The target is a DUF1508 domain-containing protein from Flavobacteriaceae.

Target sequence: MYKIERSNPGNVFNFLLLAEHGHTILKSNAFDSIEAVEKEIESVQVNALNMSRYERKTTPDGKFYFNLKNANGSILGKSQMYSSEAGMENGILAVKTNSNSKQIKLPF

Starting nanobody, numbered sequentially along the chain: QVQLQESGGGLVQAGGSLRLSCKASGIIIKKALTTWYRQAPGKERELVALIFRTGMGGTVDSVKGRFTISRDNVQNTVYLEMNNLKPEDTAVYYCNASNVETGVSYWGQGTQVTVSS

This is the structural model for those sequences.
């Protein structure tokens, strides 16, 4: 499920991709319009199926996360922090599995 | 020339149902982001529902479970199905269609919905 968020004040939007039970598995960049959010969701849906578009990262304190990228290397979204590499790999699989969801929650 | 024409408004008793239509001409509705807004007297225009080009759509929390947005690509029309209507739903309802690639959007003239207690 995709959840659109609106930051106050102003017209700043982002989206979350949620797994079952409402767990956030991907967070988008910020946008200044719902049109831009729609375009980025479509880009996530296309790119999430390509395993070469996942960039695996480690933090200095030993946590794991990943970025989903488009073909030109731009970041489409960022995962939460995971305490294990296995957790991160499950998160990548969850993004792939949930990316074609047709469900949307509005921020209003 | 792009035109959006809302219809299906009217007077209905509380608990009743209406279906609003937004018929488009001059654009292909399945290639637009379509949004329903409403404006009650003395209030600001507020978003009610939207539908993406993919057919993914949703409603605001205040009407969740009562309103449903849908699109008929053959009729070039977006619908707002309103069930279990309440007096607070009384407003002029507007559709807006936005070209996602150019950012240009168009408004209809609105249709009055009046819900009596």
């Amino acid at each position: 499920m995709y959840k659109i968020e609106r930051s106050n004040p102003g017209n700043v939007f982002n989206f979350l991709l949620l797994a079952e039970h409402g767990h956030t598995i991907l967070k988008s960049n910020a946008f200044d319009s719902i049109e831009a959010v729609e375009k980025e969701i479509e880009s996530v849906q296309v790119n999430a199926l390509n395993m070469s578009r996942y960039e695996r990262k480690t933090t200095p304190d030993g946590k794991f996360y990943f970025n989903l990228k488009n073909a030109n290397g731009s970041i489409l979204g960022k995962s939460q922090m995971y305490s294990s590499e296995a957790g991160m790999e499950n998160g990548i699989l969850a993004v792939k599995t949930n990316s074609n969801s047709k469900q949307i929650k509005l921020p209003f | 020339q792009v035109q959006l024409q809302e219809s299906g408004g009217g007077l209905v008793q509380a608990g009743g149902s209406l279906r609003l239509s937004c018929k488009a001409s001059g654009i292909i509705i399945k290639k637009a982001l379509t949004t329903w807004y409403r404006q009650a007297p003395g209030k600001e225009r507020e978003l009610v529902a939207l539908i993406f080009r993919t057919g993914m759509g949703g409603t605001v929390d205040s009407v969740k479970g009562r309103f449903t947005i849908s699109r008929d690509n053959v009729q070039n029309t977006v619908y707002l199905e309103m069930n279990n209507l309440k007096p607070e739903d009384t407003a002029v309802y507007y559709c807006n269609a936005s070209n996602v690639e150019t950012g240009v959007s168009y408004w209809g003239q609105g249709t009055q919905v009046t819900v009596s207690s």

Every structure and binding effect described here is a computational prediction, not a measurement.

The first design, F52E+V100T, gives a large predicted loss. In the starting nanobody, F52 in CDR2 rests against the target's I34, E38 and I104, while V100 in CDR3 lies against its E35 and K39. The variant has no reliable pose. A negative charge among isoleucines and beside E38 is a plausible problem, though threonine also makes position 100 more polar.

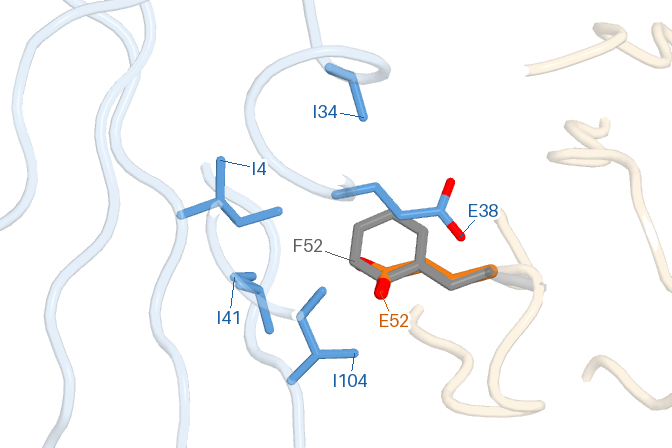
F52E laid onto the earlier pose near target I34, E38 and I104, with the old side chain gray, the new one orange and target residues blue. These views use one predicted model apiece and draw its polar contacts as dashes; the description keeps to bonds found in a majority of the models.

With L33Y+G58I, predicted affinity decreases sharply. The binder's L33, in CDR1, normally nestles against I34 and E35 on the target's helix, and G58 in CDR2 only grazes target I104 and L106. Both swaps add bulk, which may crowd the interface, but the modelled complex is too uncertain to show it.

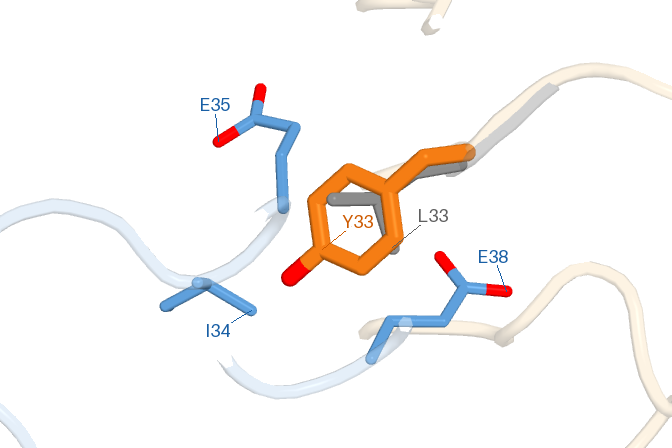
L33Y laid onto the earlier pose beside target I34, E35 and E38.

R53K+V100D brings a large predicted loss. The binder's R53, in CDR2, forms salt bridges with target E38 and E42, whereas lysine retains only the backbone hydrogen bond to E38. Arginine's broad charged tip may span these glutamates better. Aspartate at 100 hardly reaches the like-charged target E35, and the binder's E101 loses its salt bridge to target K39.

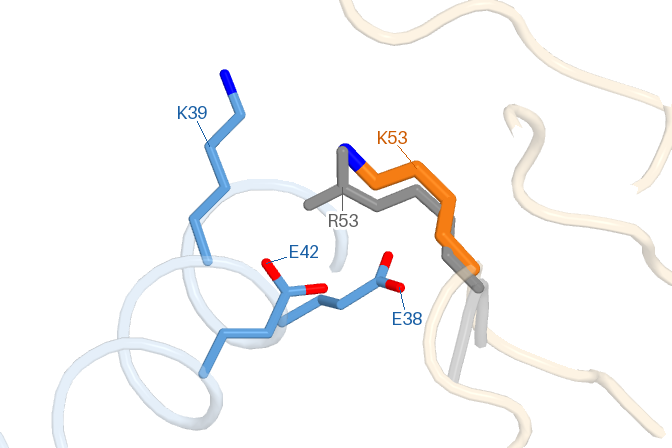
R53K with target E38, K39 and E42.

For G57N+S98R, the predicted loss is large. Like the glycine it replaces in CDR2, N57 only skims the target around I104. In CDR3, R98 trades serine's hydrogen bond to target E35 for a salt bridge. That looks attractive, but the binder's L33 slips off target I34 and E101 parts from target K39, suggesting that the new side chains disturb the fit nearby.

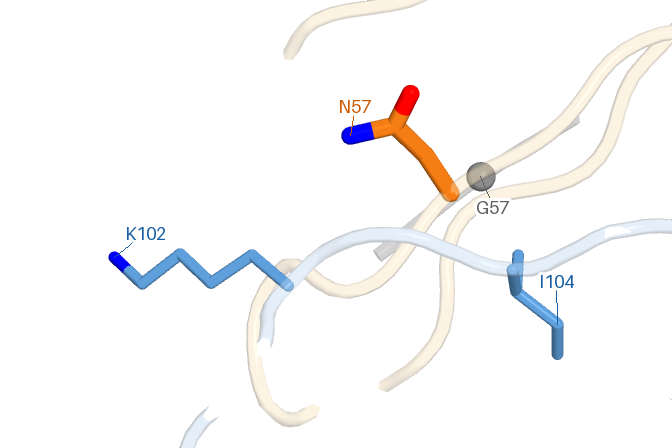
G57N next to target K102 and I104.

Predicted affinity decreases steeply with V100P+E101R. Proline at 100 touches target E38 in place of E35 and K39, and may constrain CDR3. Reversing the charge at 101 removes the salt bridge to target K39 and leaves the arginine without a stable partner. The binder's T54 also loses touch with target E42.

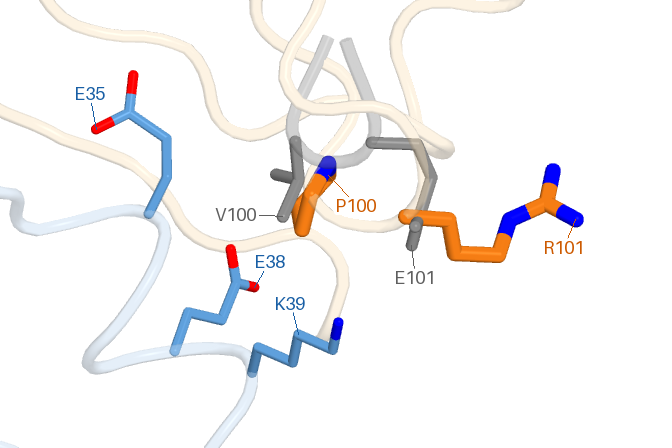
V100P+E101R with target E35, E38 and K39.

S98K+V100Y produces a large predicted loss. Locally, both swaps seem productive: K98 forms a salt bridge with target E35, and Y100 keeps valine's contacts while reaching and hydrogen bonding to target E38. Yet, as with G57N+S98R, L33 leaves target I34 and the bridge from E101 to target K39 breaks. A long side chain at 98 may be the shared cause.

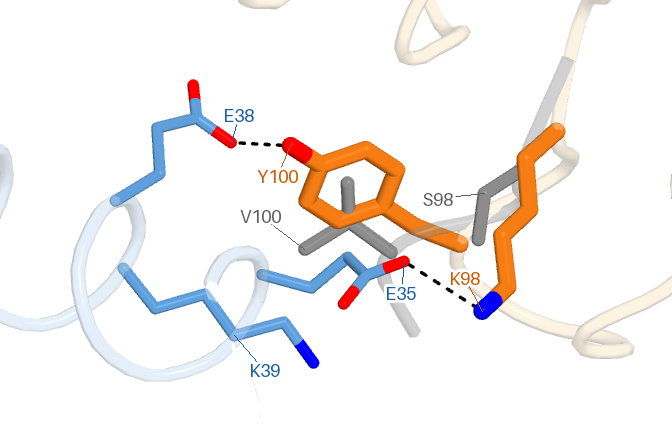
V100Y+S98K beside target E35, E38 and K39.

Combining G58I+S98Y also results in a large predicted loss. Isoleucine replaces the glycine near target I104 and L106, and a bulky ring replaces the serine that bonds to target E35. Either could be too big, but no dependable pose emerges to tell them apart.

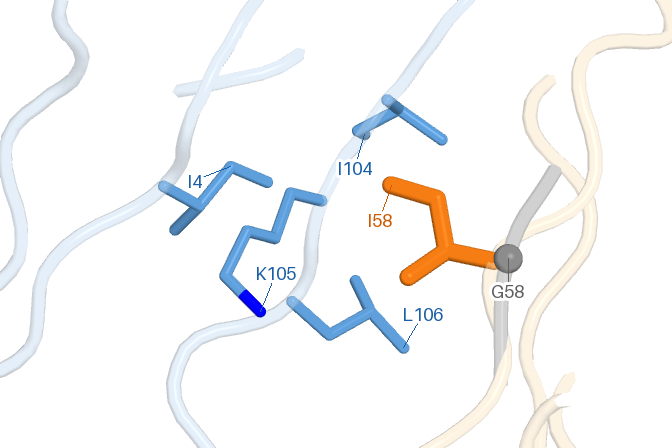
G58I laid onto the earlier pose near target I104, K105 and L106.

With G57A+G58P, predicted affinity decreases. P58 sits against target I104 and L106 more fully than glycine does, while A57 makes no lasting contact. Elsewhere in CDR2, L50 loses target L106 and R53 loses its salt bridge to target E38. The glycines may allow a backbone shape that keeps those neighbors in place.

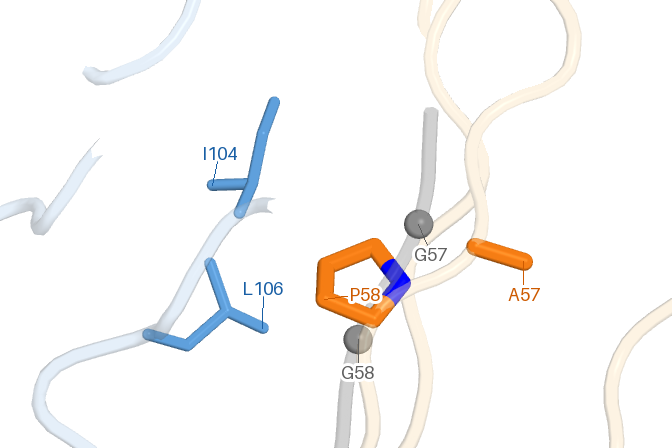
G57A+G58P alongside target I104 and L106.

V100I+S105K gives a predicted gain. Isoleucine preserves valine's contacts with target E35 and K39 and extends to E38. Further along CDR3, the binder's S105 has no regular partner, but lysine there forms a salt bridge with target E35. R53 no longer lies closely against target E38, though its salt bridges survive. Extra nonpolar contact and a complementary charge could both contribute, and this becomes the working design.

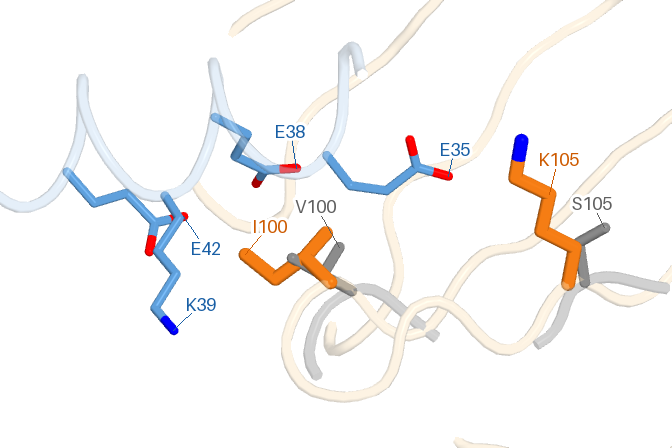
V100I+S105K with target E35, E38, K39 and E42.

Adding L33A+G58V to the working design causes a large predicted loss. Alanine removes most of the side chain that covers target I34 and E35, and valine puts a branched group near target I104 and L106. With no trustworthy pose, a gap at 33 and crowding at 58 both remain possible explanations.

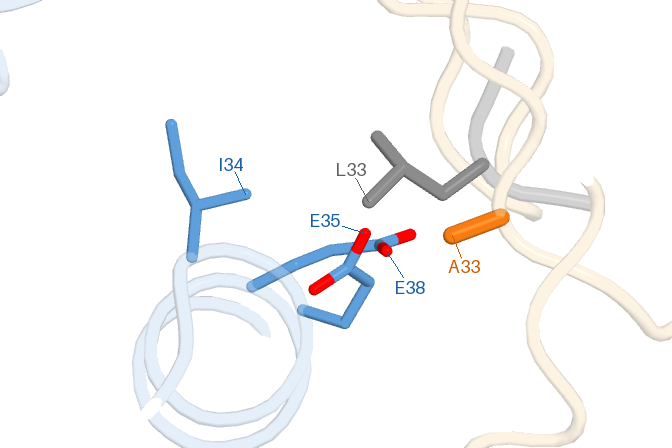
L33A near target I34, E35 and E38.

Under F52H+S98R, predicted affinity decreases greatly. In the working design, F52 lies against target E38, I41 and I104, a largely nonpolar setting that may not suit histidine's polar ring. Arginine again replaces the small serine facing target E35. The variant's placement is uncertain, so neither swap can be singled out.

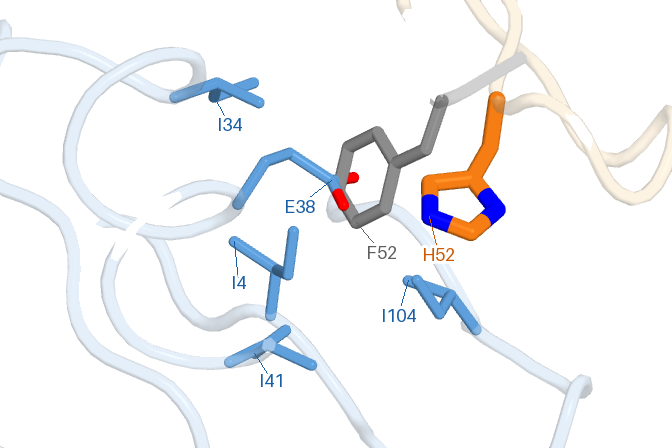
F52H near target I34, E38, I41 and I104.

The pair F52L+I100V yields a large predicted loss. Leucine still touches target E38 and I104 but misses I41, and returning to valine at 100 gives up target E38. In CDR2, T54 loses target E42, and M56 loses target Y2 while picking up Q103. The smaller side chains may together fill the interface less well.

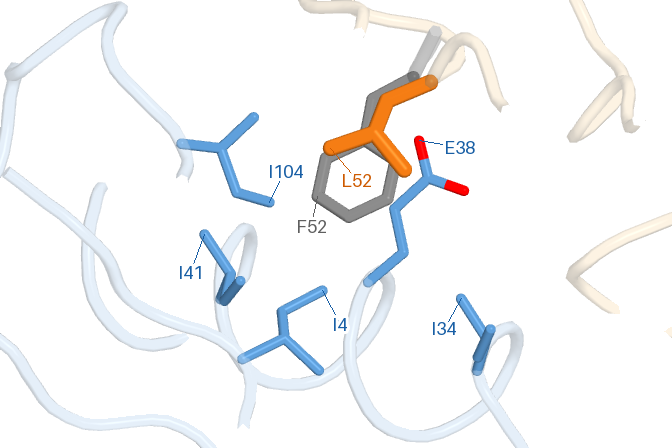
F52L with target I4, E38, I41 and I104.

A large predicted loss follows L33I+F52R. Isoleucine changes the branching of the side chain that meets target I34 and E35. Arginine might pair with target E38, but it also brings a charge toward I41 and I104. No credible pose is available to test either idea.

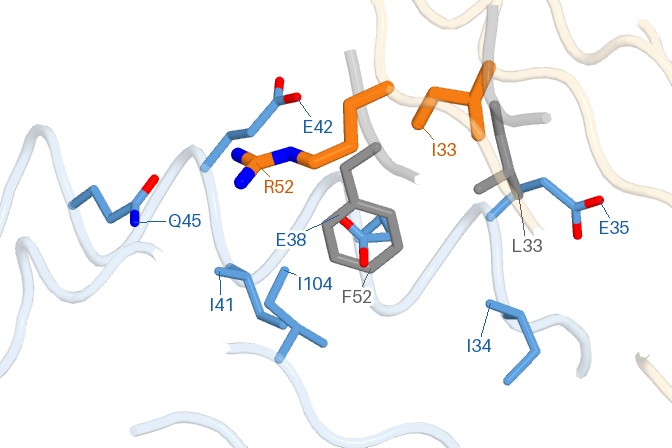
L33I+F52R near target I34, E35, E38, I41 and I104.

For F52N+I100V, predicted affinity decreases sharply. N52 hydrogen bonds to target E38 but abandons I41 and I104, and V100 reaches only target E35. The binder's L33 and L50 both lose target I34, and R53 loses its backbone hydrogen bond to target E38. One polar bond seems a poor exchange for so much nonpolar contact.

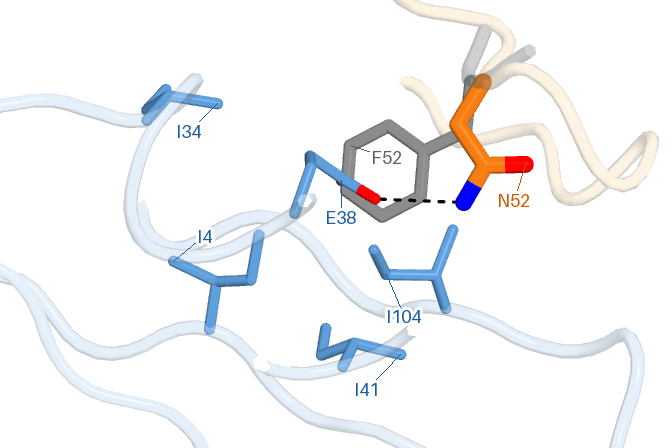
F52N among target I34, E38, I41 and I104.

F52M+S98A leaves predicted affinity essentially unchanged. Methionine holds on to target E38 and I104, and alanine still touches target E35 without serine's hydrogen bond. Unless the effects cancel, neither the ring nor the hydroxyl is essential. Leucine at 52 reaches the same residues, so contacts alone do not explain its poorer showing, although it comes paired with I100V. The working design stays as it is.

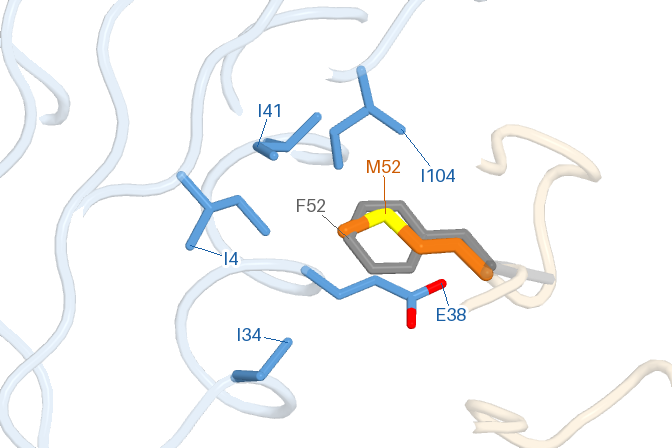
F52M with target E38, I41 and I104.

With T54N+K105R, predicted affinity increases. Asparagine gives up threonine's contact with target E42 and only brushes Q45 and K102. The binder's R105 keeps the salt bridge that lysine makes with target E35. Arginine may offer better hydrogen bonding geometry, but the contacts do not clearly account for the result. Both swaps join the working design.

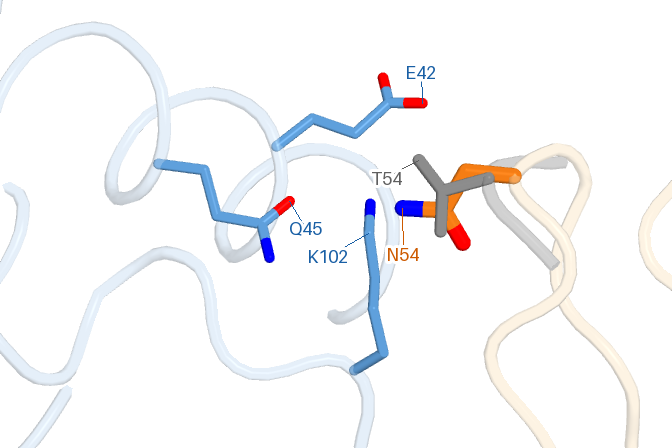
T54N near target E42, Q45 and K102.

L33F+F52Y leads to a large predicted loss. F33 still meets target I34 and E35, while Y52 hydrogen bonds to the backbone of target I34 but loses I41. The binder's M56 leaves target Y2. In the framework, D61 exchanges its backbone bond to target L106 and its contact with P107 for a salt bridge to target K105 and contact with F108. These distant changes suggest that the larger side chains shift the binder's seating.

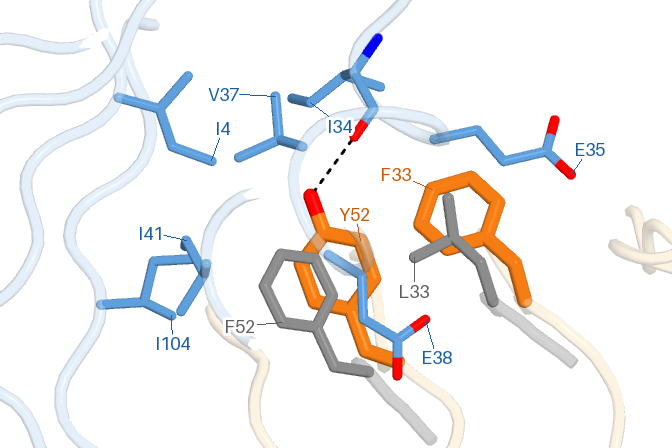
L33F+F52Y with target I34, E35, E38, I41 and I104.

The best design overall carries T54N+V100I+S105R. It has a confidently modelled interface and a large predicted gain over the starting nanobody.

Final sequence: QVQLQESGGGLVQAGGSLRLSCKASGIIIKKALTTWYRQAPGKERELVALIFRNGMGGTVDSVKGRFTISRDNVQNTVYLEMNNLKPEDTAVYYCNASNIETGVRYWGQGTQVTVSS

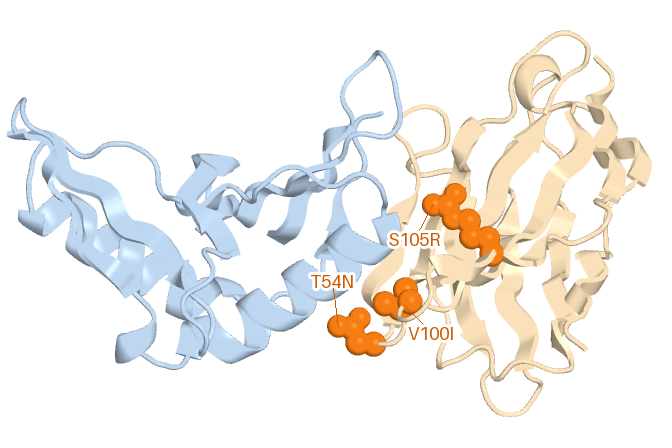
The whole final complex, with the target pale blue, the binder pale orange and side chains that differ from the start as orange spheres.

Against this target, the predictions favor a binder that matches the charges along the helix. That means arginine at binder position 53 for target E38 and E42, glutamate at 101 for target K39, and arginine or lysine at 105 for target E35. Isoleucine at 100 suits the nonpolar stems of the target's E35, E38 and K39, while 98 appears to need something small, such as serine or alanine.

The predictions also favor nonpolar cover for the neighboring surface. Binder L33 and L50 meet target I34, phenylalanine or methionine at 52 meets target I104, and M56 reaches target Y2, I41 and I104. Framework V60 and D61 hold the target's tail from L106 to F108. Asparagine at 54 belongs to the best design despite making little contact.

The changes to avoid, on these predictions, are polar or charged side chains at 52, bulk at 98, and replacing L33 or the glycines at 57 and 58. Because every design pairs two swaps, these are patterns rather than isolated effects. New salt bridges and hydrogen bonds repeatedly accompany a predicted loss when established contacts give way around them.